Q: The target is 5-carboxymethyl-2-hydroxymuconate isomerase from Microbulbifer: MPHCVIHCPSVFIKEVDISALMTAVYHAAESSGLFKQGDIKVRIMPTEYYLVGHTSAVFAHLECSLLSGRTLEQRQNLSQLLTKAMCESLPGVETLSVEVREIVKSAYCNREALEVTDK

The starting design is a 78-residue minibinder: SNKPSMANLSPKEKRIVYRVYRRYRRFARRHGARAARRRYRRIARYLRRNAGKKFSRRVVRMALWALRLILRQVEASQ

How does it sit on the target?

A: Its third helix lies across the site, with W65 against target F12, V16 and L90, and M62 and A66 against target P91. Further along, L69, I70, R72, Q73 and A76 meet the target loops around V58 and G92. From the first helix, Y18 reaches target E88, while Y21, R25 and R29 converge on target E94. Binder K3 and P4, in the N-terminal loop, run beside target residues I13 to D17. All structures and binding changes here come from a computer model's assessment of each variant, and none is measured.

Q: True or false: with L69N, the binder is predicted to bind less well than the starting design.

A: False; it is predicted to bind far better, and this variant becomes the incumbent. The asparagine keeps leucine's contacts with target V58 and G92 and adds a hydrogen bond to the backbone of target P91. Elsewhere, binder W65 and R72 pick up target E15, and P4 meets target V16. A small amide may suit the exposed backbone of this loop better than a hydrophobic side chain.

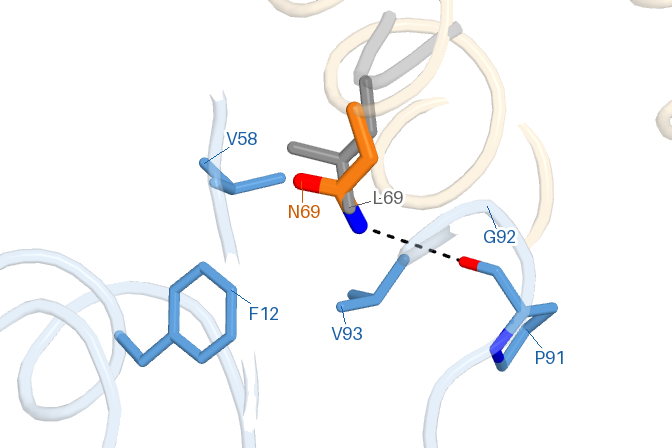
L69N, with the old side chain in gray, the new one in orange, and target residues including V58, P91 and G92 in blue. Dashes in these pictures mark polar contacts in a single prediction; the text counts only contacts that most of the models share.

Q: Is the variant with W65M and A76M expected to keep, gain or lose binding?

A: It is likely to lose a great deal. In the incumbent, W65 nestles among target F12, E15, V16 and L90 and hydrogen-bonds to E15, while A76 touches target T55 and A57. The variant cannot be placed reliably on the target, so its contacts are unknown. Losing the broad indole ring is a plausible cause, but the two mutations cannot be separated.

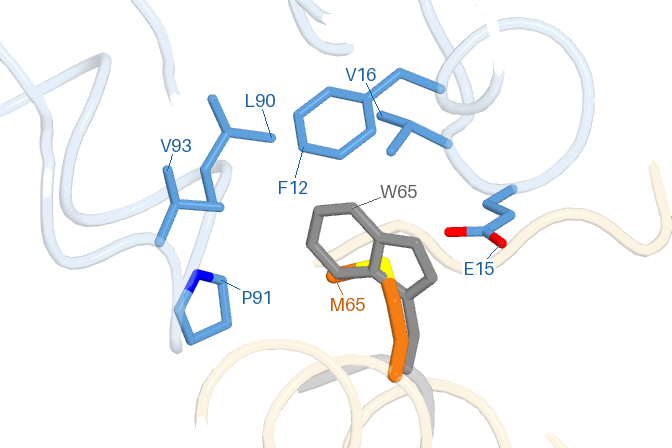
W65M, shown with target F12, E15, V16 and L90.

Q: How would you characterise the effect of I70V?

A: Neutral: predicted binding is about the same, and the incumbent stays. Isoleucine rests against target G92 and E94, whereas the shorter valine only grazes G92. That extra reach seems to contribute little.

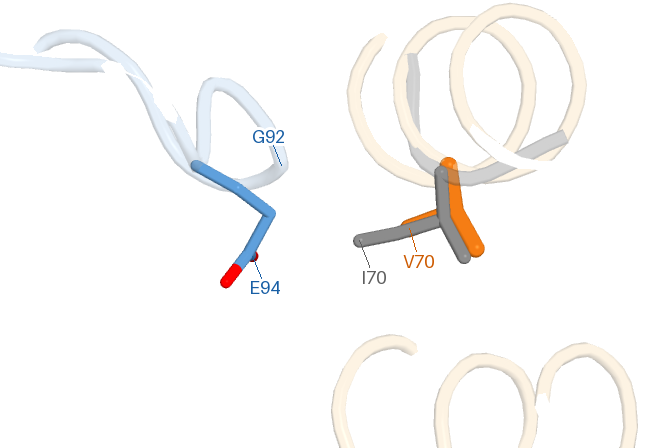
I70V beside target G92 and E94.

Q: True or false: I43L weakens predicted binding.

A: False; the variant is expected to bind about as well, and is not carried forward. Position 43 is in the binder's second helix, where neither of these similar side chains makes lasting contact with the target.

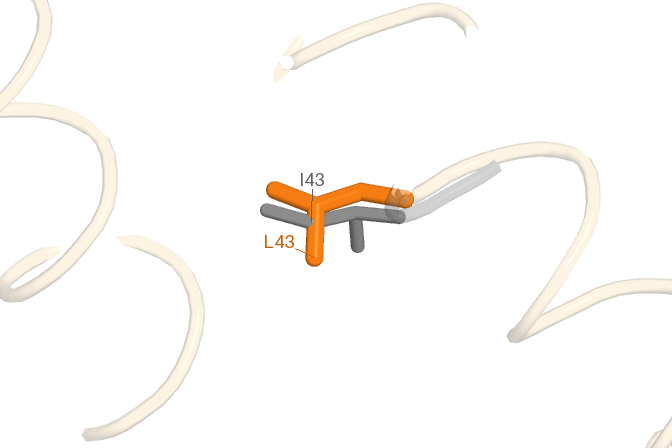
I43L, with no target residue near enough to be drawn.

Q: Should Q73L keep, gain or lose binding?

A: It is likely to keep it, so the incumbent stands. Glutamine lies against target E94. Leucine retains that contact and adds target A57, but binder A76 lets go of A57, so the changes may offset each other.

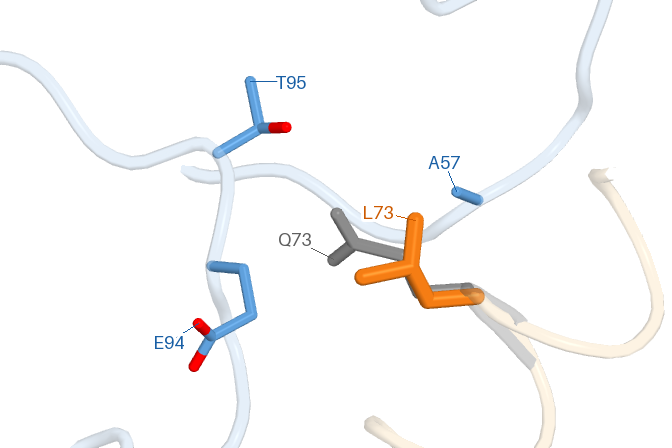
Q73L with target A57, E94 and T95.

Q: Characterise the effect of S5Y with S77Q.

A: Strongly unfavourable: predicted binding falls sharply, and both are dropped. In the N-terminal loop, tyrosine keeps serine's contact with target D17 and adds target A20, while binder P4 loses target V16. At the end of the third helix, position 77 only brushes target T55 either way. A bulky ring might displace the binder's loop, though neither mutation is tested alone.

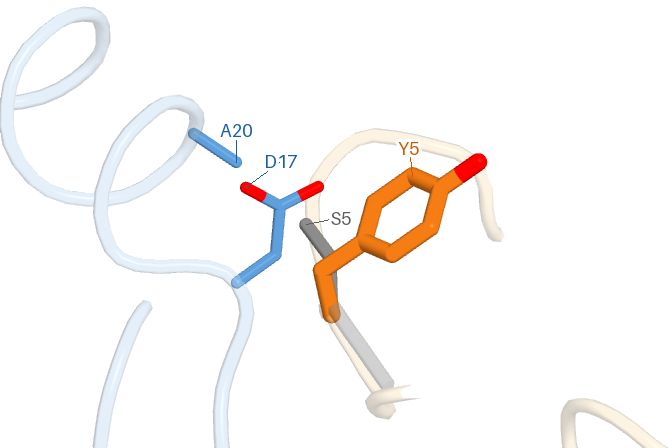
S5Y near target D17 and A20.

Q: True or false: with A7G, modelled binding falls below the incumbent's.

A: False; it is about level in the model, and the incumbent remains. This loop alanine only skims target A20, and glycine has no consistent contact, so the methyl group appears dispensable.

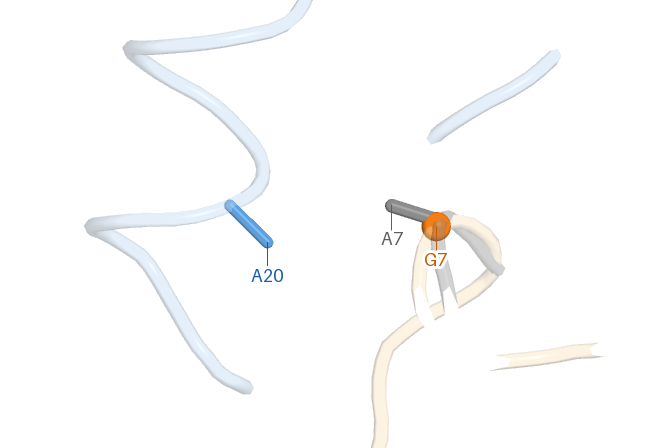
A7G beside target A20.

Q: Would K3L with N69L be expected to keep, gain or lose binding?

A: The variant is likely to lose binding, and is set aside. Leucine at position 3 still lies along target K14 to D17, but K3's hydrogen bond to the backbone of target I13 is gone. Restoring L69 removes the bond to target P91, and binder W65 also loses its bond to target E15. Undoing the earlier gain at 69 could account for the decline, which leaves K3L's own effect uncertain.

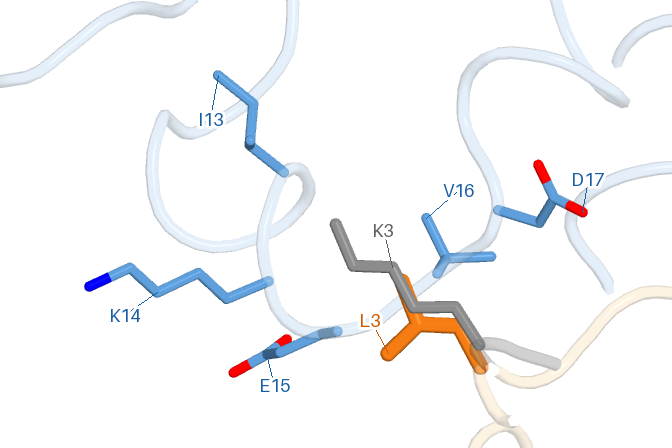
K3L alongside target I13 through D17.

Q: What is the effect of N69P?

A: Very unfavourable: predicted binding suffers badly, so N69 stays. Proline still touches target V58 and G92 but cannot donate a hydrogen bond to target P91. Binder I70 loses target E94, and A76 loses target A57. Since proline also lacks the backbone NH that a helix relies on, it may distort this stretch of the third helix.

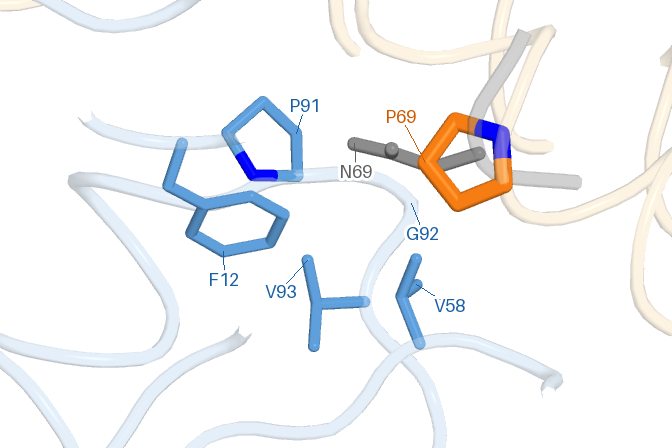
N69P among target V58, P91 and G92.

Q: True or false: P4V leaves the binder with weaker predicted binding.

A: False; predicted binding improves, and this variant is the new incumbent. Proline already pairs backbone to backbone with target D17 and touches target V16. Valine keeps both and adds a backbone hydrogen bond with target E15, probably because it has the NH that proline lacks. Binder N69 loses its bond to target P91 here, so that bond may not be the whole reason asparagine helps.

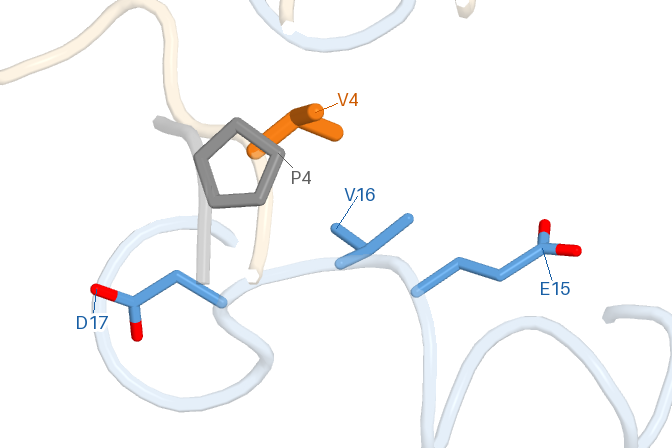
P4V with target E15, V16 and D17.

Q: Is Y18F with Q73M likely to keep, gain or lose binding?

A: It is likely to gain, and both mutations join the incumbent. In the first helix, tyrosine's hydrogen bond to the backbone of target E88 gives way to phenylalanine resting against that residue. Methionine at 73 touches target A57 and E94, as glutamine does in the P4V design. Nonpolar packing may suit these spots, but the contacts do not show which mutation matters.

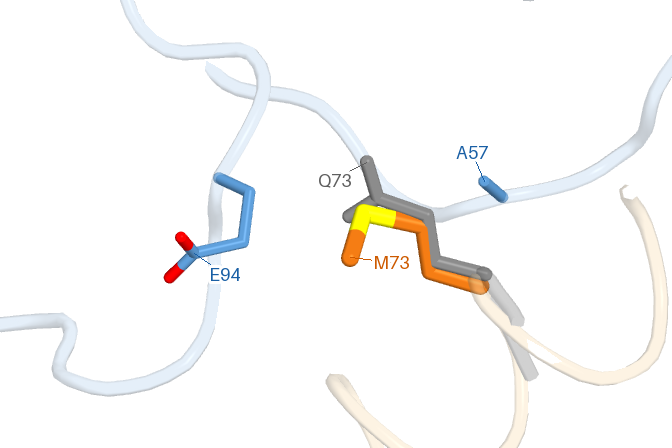
Q73M beside target A57 and E94.

Q: How would you characterise R72E with A76Q?

A: Favourable: computed binding improves, and both are carried forward. Glutamine keeps alanine's contact with target T55 and hydrogen-bonds to the backbone and side chain of target S56. Position 72 gives up its contact with target V58, while binder R68 gains a salt bridge with target E15 and I70 settles against target E94. A longer, polar side chain seems well matched to the target's S56 loop, although R72E may share the credit.

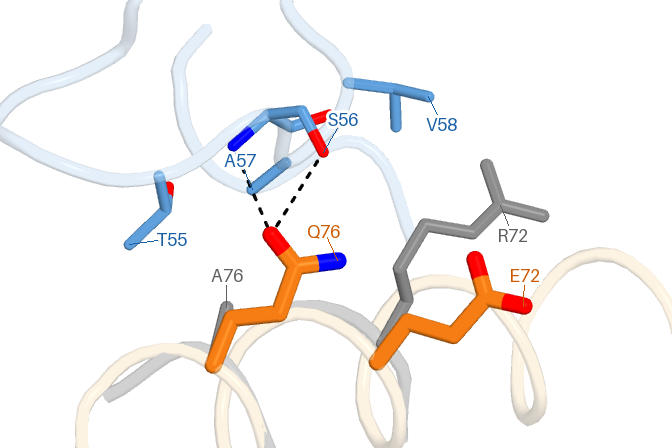
A76Q and R72E with target T55, S56, A57 and V58.

Q: True or false: the R29M variant is predicted to bind less well than the incumbent.

A: False; it is expected to bind about equally, and is not adopted. Although R29 forms a salt bridge with target E94 in the starting design, it has no stable contact in the incumbent. Methionine scarcely reaches E94, so there seems little to lose or gain.

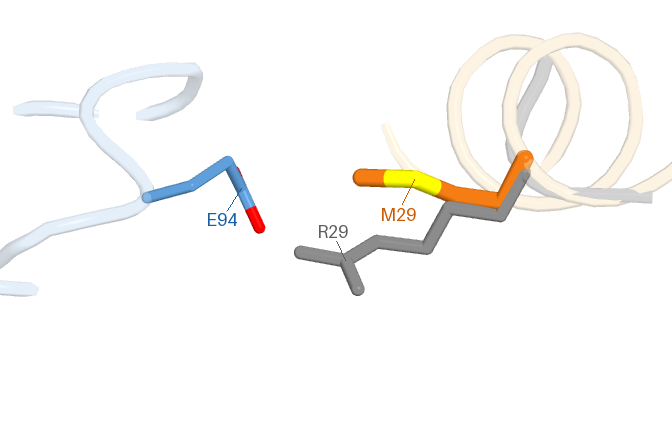
R29M near target E94.

Q: Should W65L with I70L keep, gain or lose binding?

A: It is likely to lose heavily, and the incumbent holds. Tryptophan spans target F12, E15, V16, L90 and V93, whereas leucine touches only E15 and makes no hydrogen bond. L70 keeps target E94 but loses target G92. Leaving the hydrophobic patch uncovered is the likelier cause, and fits the W65M variant, though both replacements come with a second mutation.

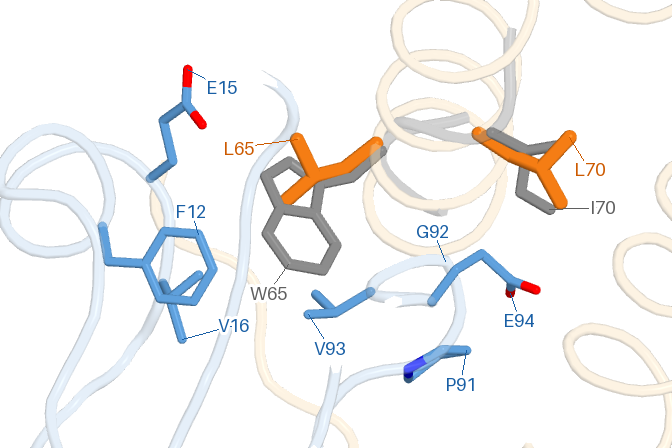
W65L and I70L with target residues including F12, E15, V16, G92 and E94.

Q: Characterise the effect of V4M with Y21K.

A: Strongly unfavourable: modelled binding drops steeply, and neither is kept. Methionine preserves valine's backbone bonds and its contact with target V16. In the first helix, Y21 covers target P91 and G92 and hydrogen-bonds to target E94. Lysine bonds to the P91 backbone and forms a salt bridge with E94, but leaves G92. Despite some new contacts elsewhere, binder W65 loses target F12 and its bond to target E15. The aromatic ring may help seat the binder, but V4M cannot be ruled out.

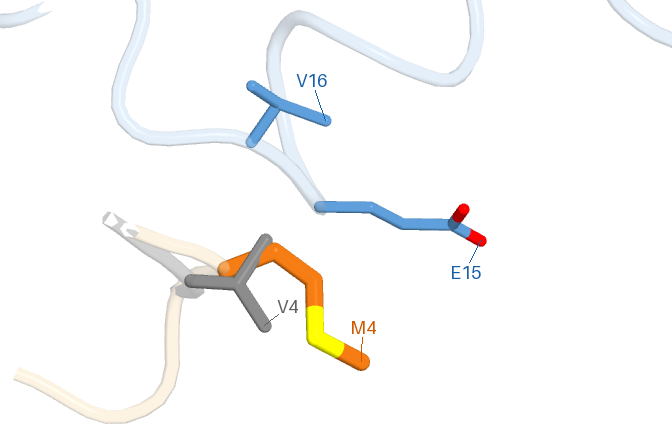
V4M beside target E15 and V16.

Q: True or false: R25N reduces predicted binding.

A: False; predicted binding is about unchanged, and the incumbent stays. This first-helix arginine lies against target E94 and forms a salt bridge with it, while asparagine offers a hydrogen bond instead. Binder R68 also loses its salt bridge with target E15, which suggests that neither charge pair is essential.

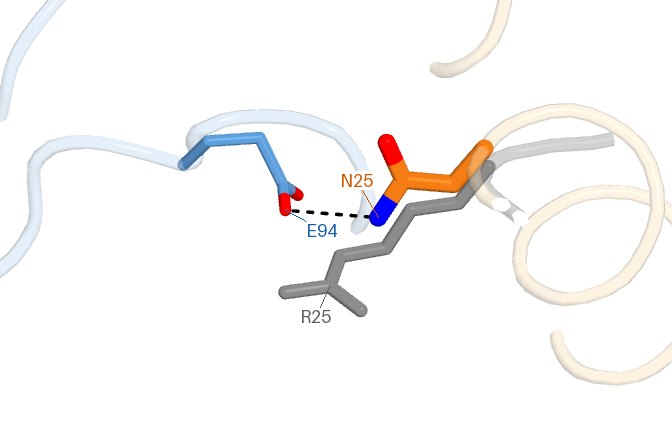
R25N next to target E94.

Q: Which design comes out best overall?

A: The one carrying P4V, Y18F, L69N, R72E, Q73M and A76Q. It is predicted to bind far better than the starting design, with a confidently modelled interface.

Its sequence is: SNKVSMANLSPKEKRIVFRVYRRYRRFARRHGARAARRRYRRIARYLRRNAGKKFSRRVVRMALWALRNILEMVEQSQ

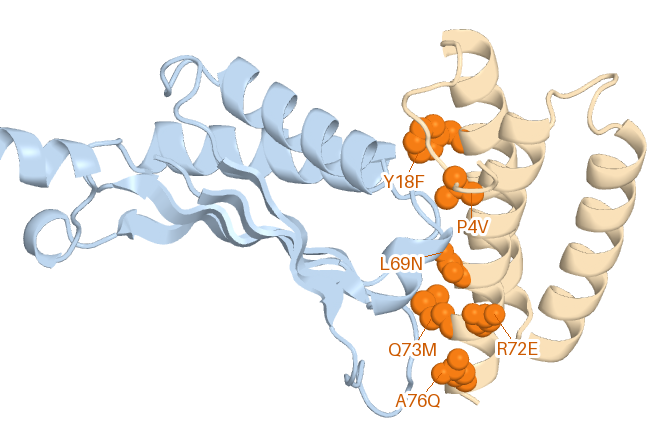
The whole final complex, with the target in pale blue, the binder in pale orange, and side chains that differ from the start as orange spheres.

Q: What does this target want from a binder?

A: The predictions favour a large aromatic residue, W65, on the hydrophobic patch of target F12, V16, L90 and V93, with binder M6, Y21, M62 and A66 gathered around target P91. The clearest single-mutation evidence supports asparagine at binder position 69, beside target V58 and G92, and valine at 4, whose backbone can pair with target E15 and D17. Paired mutations also support nonpolar F18 and M73, and E72 together with a Q76 that reaches target S56.

The predictions are largely indifferent to the changes tried at binder positions 7 and 43, to valine at 70, and to losing either the R25 or the R29 charge near target E94. They disfavour proline or leucine at 69. With less certainty, because each comes with another mutation, they also argue against shrinking W65, replacing Y21 with lysine, or putting a bulky ring at binder position 5.